Side-chain swaps in a minibinder against bacterial ribosomal protein uS17

The target is the bacterial small ribosomal subunit protein uS17.

Target sequence: MTAEISSKLHHRVIGIVVSHKPQKTAVVKVVNQIVHPKYKKRYTIYSKYSAHDPNNICKEGDKVEIIPSKPFSKTKRFAVVRVIE

Starting binder sequence: SGRVIMALAKNMLEQMLMMFEMMGDYDNARQLRMFIRELERIEREYAHDPEMMARTALRAVRRMIREAGSEQLREMLERAYNNLMQDYREMQ

A model of the two together, with the target as the first chain:
């Protein structure tokens, strides 16, 4: 129960930092593969998210985990959790 | 930087690999493992030259489209290549 609840509260999103030009902000690109169950067709969705990085722990090219967070601005609704590499 | 392009390319192919492994499609998975090893070789060879690293990675992914052993893999690599090119142009 605790592990499952924790998993549901953490919407793990993993991507690549493509920009860290503003201080404390990482732009993260996420790749998702989905399978249409009826037609067995693959769709790739590419998304970019702005994530808060208050300690500037990541840099361009890093693989990072981000999670949804309280909005820091109209467009920054995620936070960097850790660098995965 | 060119390291970003390589990181994106590897991540895209790794996501494809995980999907094919979960599906039990080991022919496509085996080919993707070979492609990823090629990207890793390029990354090591051009560690000192990020722009050449990016260009070489893009050429490799383009070549992988032609080498793909299935239509499904070919289409996924085409989409990845086009997306990488878009990012590359935006970074120039």

All structures and binding outcomes here are computed predictions, and none has been measured experimentally.

The first mutant changes binder Ser1 to Phe and Met76 to Arg. Ser1, in a loop, grazes target Glu60, while Met76, on helix 4, rests against target Arg42. The call for this pair is that predicted binding is down. Phe1 adds no contact, and Arg76 only brushes target Gln33, Arg42 and Thr44. A positive charge probably suits the neighborhood of Arg42 poorly. The starting design remains the baseline.

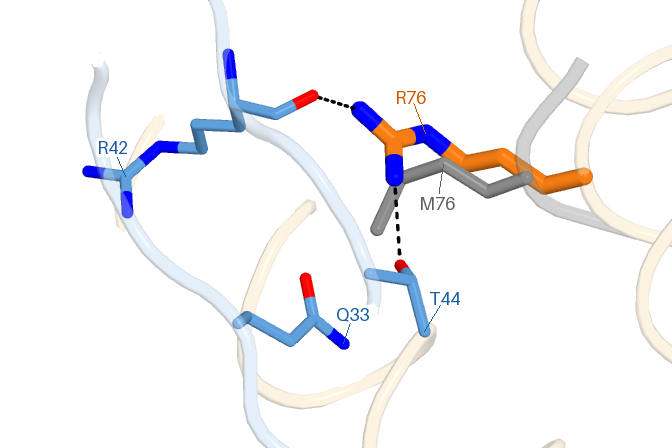
Binder Met76 to Arg beside target Gln33, Arg42 and Thr44, with the old side chain gray, the new one orange and target residues blue. Each close-up shows one of several predicted models, with close polar atoms joined by dashes; the text goes by what most predictions agree on, which may be fewer bonds.

On helix 1, Leu8 to Ala is paired with Gln15 to Glu. Leu8 lies against target Ile16, Val18 and Lys29, and Gln15 grazes target Val31 and Gln33. Should these swaps be adopted, the target is predicted to be held far more weakly. The binder cannot be placed reliably, perhaps because alanine is too small to cover that largely nonpolar patch.

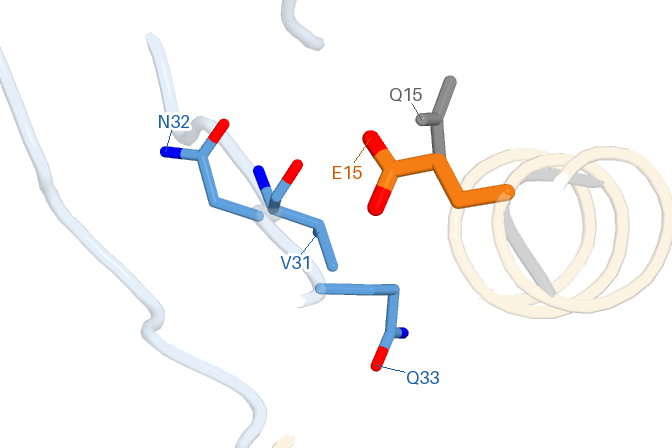
Gln15 to Glu, overlaid on the baseline pose, with target Val31, Asn32 and Gln33.

Arg79 to Asn and Asp87 to Ile both alter helix 4. Arg79 lightly touches target Arg42, Tyr43, Thr44 and Tyr46, and Asp87 forms salt bridges with target Lys29 and Lys48. After these swaps, the computed affinity is far lower. No dependable pose emerges, plausibly because isoleucine cannot pair with the lysine charges.

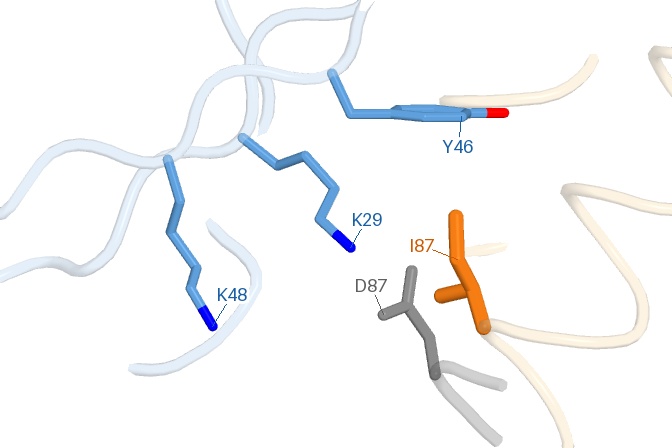
Asp87 to Ile with target Lys29, Tyr46 and Lys48.

Gln15 to Leu and Met91 to Leu replace residues that skim the target, the former at Val31 and Gln33, the latter at Val18. Given these swaps, the model expects diminished binding. Leu15 and binder Met12 settle against target Val31, but binder Met19 and Met23 lose their packing with target Gln33 and Arg42, respectively. The losses farther along helix 1 may outweigh the local gain.

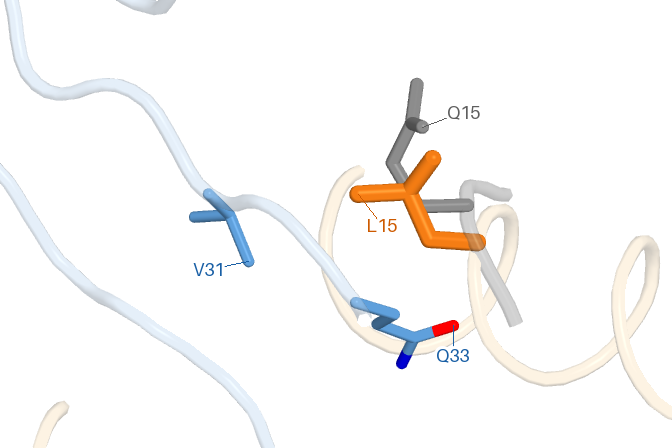
Gln15 to Leu with target Val31 and Gln33.

Ala7 to Arg is combined with Arg79 to Asn. Ala7, on helix 1, sits against target Ile16 and Gly61, while Arg79 has only its light contacts. This mutant is predicted to engage the target about as strongly as the baseline, which is retained. Arg7 keeps the same partners, and Asn79 grazes target Tyr46. This tolerance of Asn79 suggests that Ile87 drove the earlier large loss.

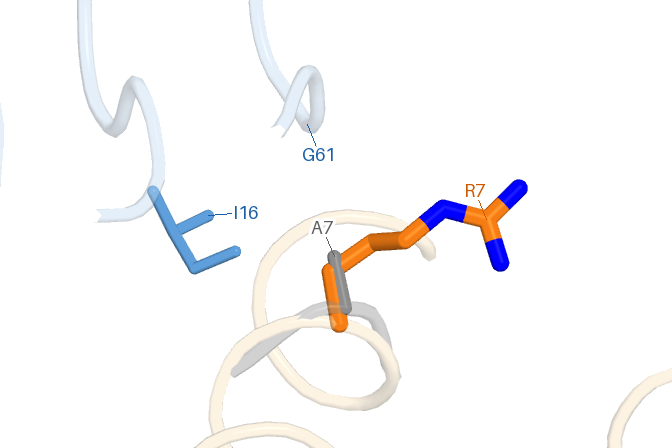
Ala7 to Arg with target Ile16 and Gly61.

The next mutant carries Met76 to Gln and Asn83 to Glu on helix 4. Met76 leans on target Arg42, and Asn83 hydrogen-bonds to target Lys29 and lies against Tyr46. Here the call is that predicted binding is up, and the mutant becomes the baseline. Gln76 hydrogen-bonds to target Thr44 and the Arg42 backbone. Glu83 keeps the tyrosine contact and forms a salt bridge with target Lys29, although binder Asp87 loses its bridge to target Lys48. Either new polar pairing could explain the gain.

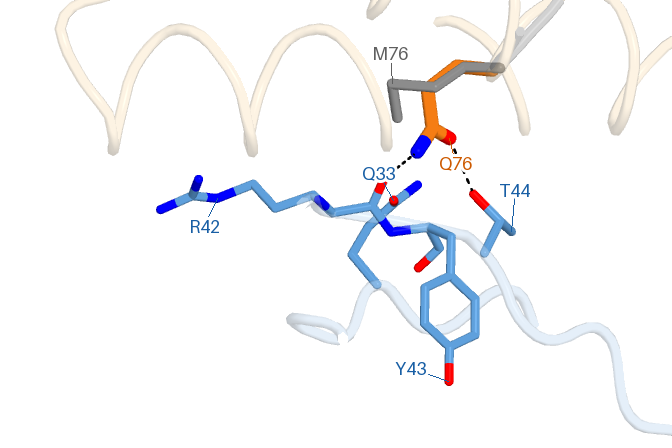
Met76 to Gln with target Gln33, Arg42, Tyr43 and Thr44.

Ala7 to Ser and Leu8 to Met alter neighbors that together cover target Ile16, Val18, Lys29 and Gly61. Should both be adopted, the expected hold on the target is far weaker. The model finds no reliable placement. Polar serine and flexible methionine may fit this patch poorly, but their effects cannot be separated.

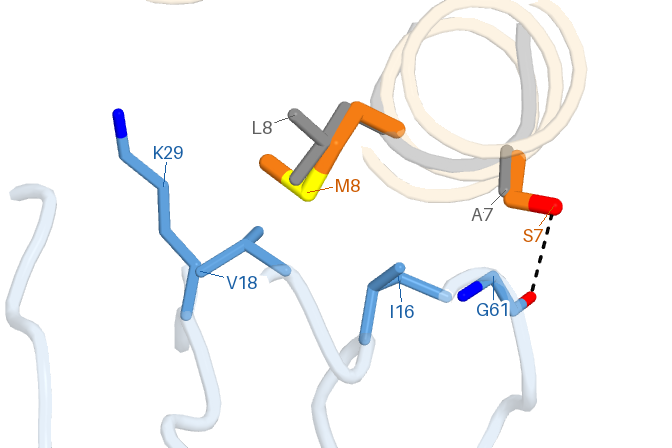
Leu8 to Met and Ala7 to Ser with target Ile16, Val18, Lys29 and Gly61.

Asn11 to Phe accompanies Asp87 to Tyr. Asn11, on helix 1, contacts target Ile16, and Asp87 pairs with target Lys29. After these swaps, the predicted affinity is lower. Phe11 spreads over target Ile14, Gly15, Ile16 and Val31, and Tyr87 hydrogen-bonds to the target Val18 backbone. However, the salt bridge at binder position 87 disappears, as does that between binder Glu90 and target Lys48, possibly costing more than the rings contribute.

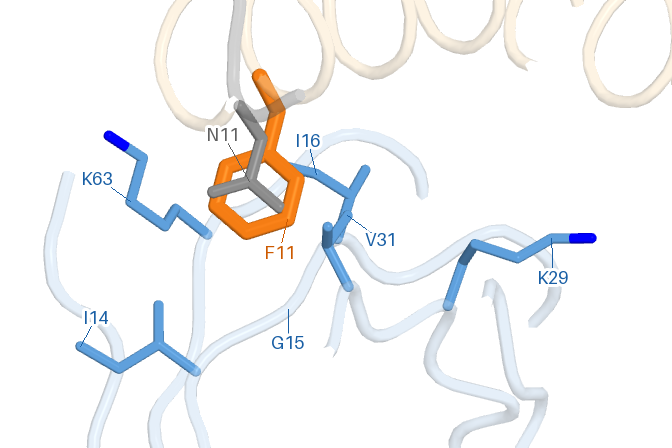
Asn11 to Phe with target Ile14, Gly15, Ile16, Lys29, Val31 and Lys63.

Met22 to Gln and Ala80 to Met change peripheral residues. Met22, on helix 1, has no lasting target contact, and Ala80, on helix 4, grazes target Tyr46. Given this pair, the model expects improved binding, and both swaps join the baseline. Gln22 hydrogen-bonds to target Gln33 and Arg42, while Met80 still only grazes the tyrosine. Binder Met19 and Gln76 now meet target Tyr43, and Gln76 bonds to the target Thr44 backbone. The added hydrogen bonds are a likely reason, though neither swap is tested alone.

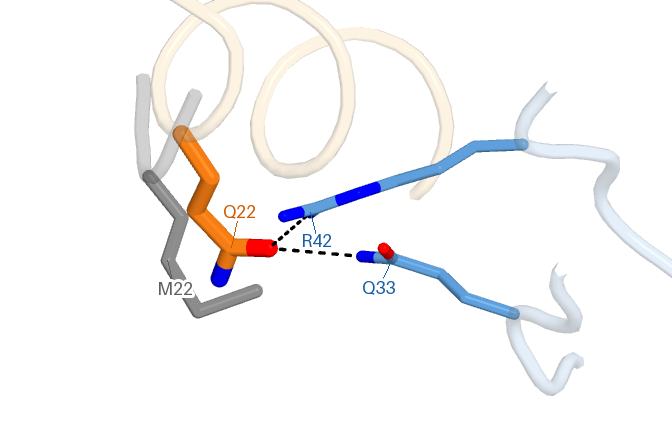
Met22 to Gln with target Gln33 and Arg42.

Gln76 to Ile and Arg79 to Ser replace residues that both now hydrogen-bond to the backbone of target Thr44. This mutant is predicted to engage the target far less strongly than the baseline. Both new side chains make only glancing contact, binder Gln22 loses its hydrogen bonds, and binder Glu14 comes near the like-charged target Glu85. The bonds to the target strand may therefore help position both helices.

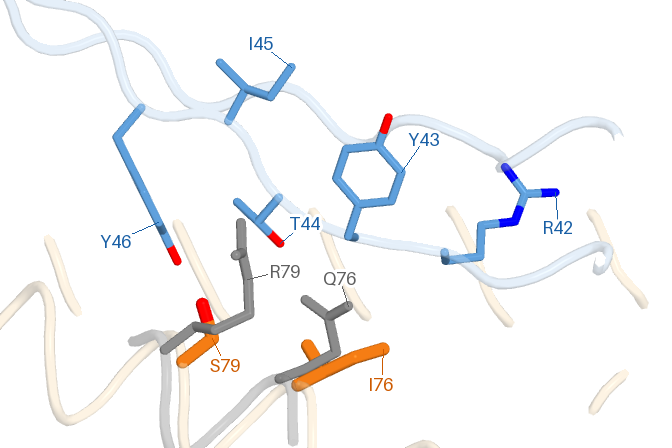
Gln76 to Ile and Arg79 to Ser with target Arg42 through Tyr46.

The same partners of target Thr44 are next changed as Gln76 to Met and Arg79 to Asn. The call is that modelled binding is down. Met76 merely brushes target Gln33 and Thr44, Asn79 grazes target Tyr46, and binder Gln22 again loses its bonds. Methionine has roughly the reach of glutamine but lacks its amide, which suggests that length alone is insufficient, although shortening residue 79 may also matter now.

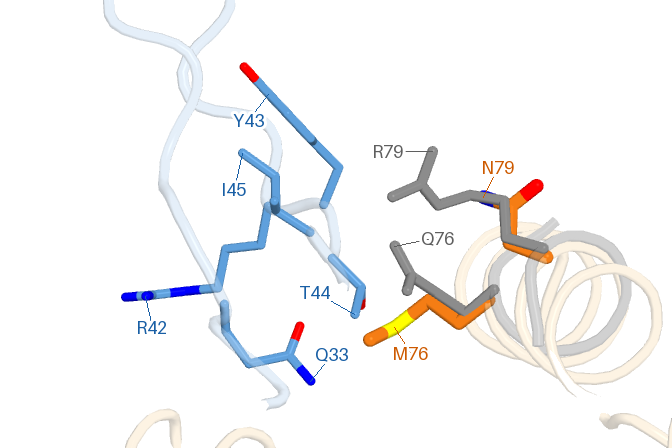
Gln76 to Met and Arg79 to Asn with target Gln33 and Arg42 through Ile45.

Val4 to Lys and Glu14 to Lys both lie on helix 1. Val4 rests on target Val18 and Glu60, and Glu14 forms a salt bridge with target Lys63. Should these swaps be adopted, the target is expected to be held much more weakly. No trustworthy pose results. Reversing the charge opposite Lys63 probably turns attraction into repulsion, and losing the valine may add to the cost.

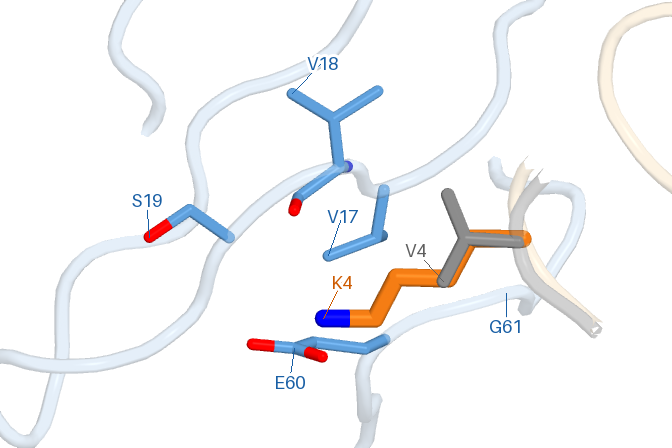
Val4 to Lys, overlaid on the baseline pose, with target Val17, Val18, Ser19, Glu60 and Gly61.

On helix 4, Gln72 to Tyr is paired with Glu83 to Phe. Gln72 skims target Lys41 and Arg42, while Glu83 bridges to target Lys29 and contacts Tyr46. After these swaps, the computed affinity is lower. Tyr72 lies against target Lys41 and bonds to the Arg42 backbone, and Phe83 keeps the contact with target Tyr46. The likely cost is the loss of salt bridges, both at binder position 83 and from binder Asp87 to target Lys48.

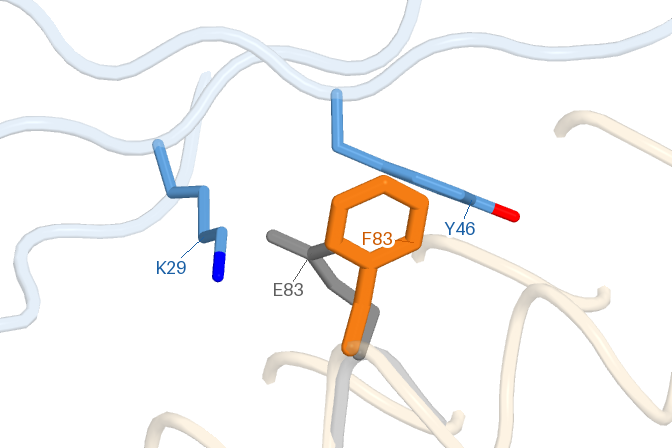
Glu83 to Phe with target Lys29 and Tyr46.

Leu8 to Arg is combined with Asp87 to Asn. Leu8 covers target Ile16, Val18 and Lys29, and Asp87 pairs with target Lys29 and Lys48 in this baseline. Given these swaps, the model expects greatly diminished binding. It cannot settle on a bound arrangement. Adding a positive charge and removing a negative one beside the same lysine is probably unfavorable.

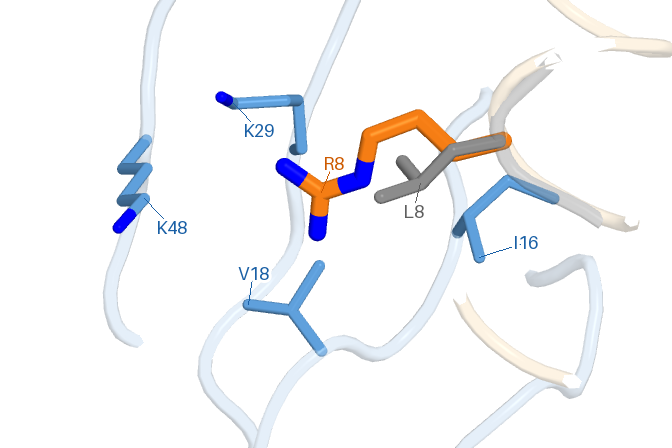
Leu8 to Arg, overlaid on the baseline pose, with target Ile16, Val18, Lys29 and Lys48.

Met19 to Ser comes with Glu83 to Leu. Met19 nestles among target Gln33, Arg42 and Tyr43, and Glu83 meets target Lys29 and Tyr46. In the prediction, this mutant engages the target far less strongly than the baseline. Ser19 makes no stable contact, and binder Gln22 loses its hydrogen bonds. Leu83 lies against target Thr44 and Tyr46 but cannot form a salt bridge. Lost bulk and lost charge may both contribute.

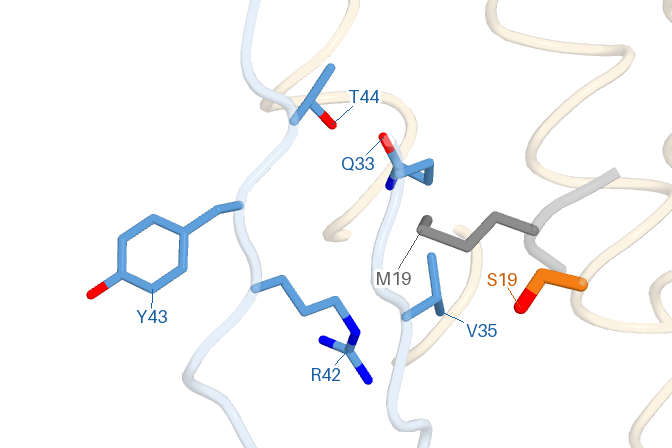
Met19 to Ser with target Gln33, Val35, Arg42, Tyr43 and Thr44.

Leu8 to Trp and Asn11 to Phe sit a turn apart on helix 1. Both old residues touch target Ile16, and Leu8 also reaches target Val18 and Lys29. The call is that predicted binding is up, and this mutant becomes the baseline. Trp8 covers target Ile16, Lys29, Val30, Val31 and Tyr46, while Phe11 covers target Ile14, Gly15, Ile16, Val31 and Lys63. Broader packing appears to outweigh the loss of the bond from Gln76 to the target Thr44 backbone and of the bridge from Asp87 to target Lys48. The earlier decline with Phe11 may thus reflect Tyr87, though Phe11 is never tested alone.

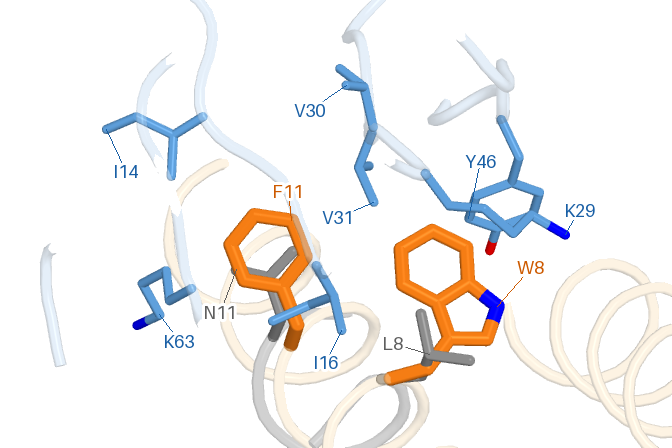
Leu8 to Trp and Asn11 to Phe with target Ile14, Ile16, Lys29, Val30, Val31, Tyr46 and Lys63.

This last mutant is the best design overall, carrying Trp8, Phe11, Gln22, Gln76, Met80 and Glu83. Its predicted binding is far better than that of the start, and its interface is modelled with confidence.

Final binder sequence: SGRVIMAWAKFMLEQMLMMFEQMGDYDNARQLRMFIRELERIEREYAHDPEMMARTALRAVRRMIREAGSEQLREQLERMYNELMQDYREMQ

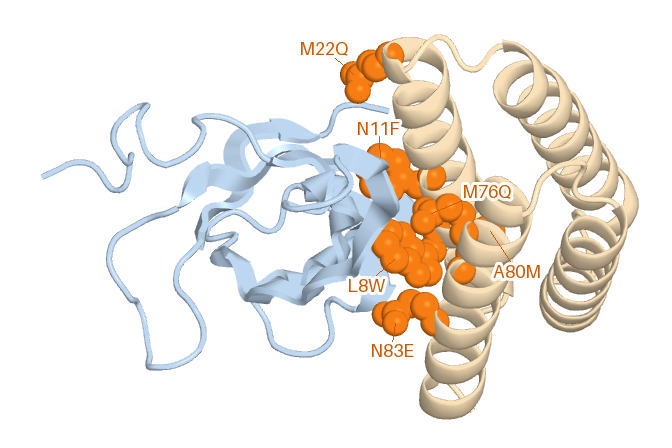
The final complex, with the target pale blue, the binder pale orange and side chains that differ from the start as orange spheres.

The predictions favor a binder that lays helices 1 and 4 on the target's strands, although paired swaps leave each position's role an inference. On helix 1, they favor large aromatics at positions 8 and 11 over target Ile16 and Val31, a nonpolar residue at 4, and an acid at 14 facing target Lys63. Near target Gln33 and Arg42, they favor a long nonpolar side chain at 19 and an amide at 22. On helix 4, they favor hydrogen-bonding side chains at 76 and 79 beside target Thr44, and acids at 83 and 87 around target Lys29. They disfavor a small or positive residue at 8, a positive charge at 14 or 76, a short side chain at 19, and trading the salt bridges to target Lys29 or the hydrogen bonds to target Thr44 for nonpolar contact.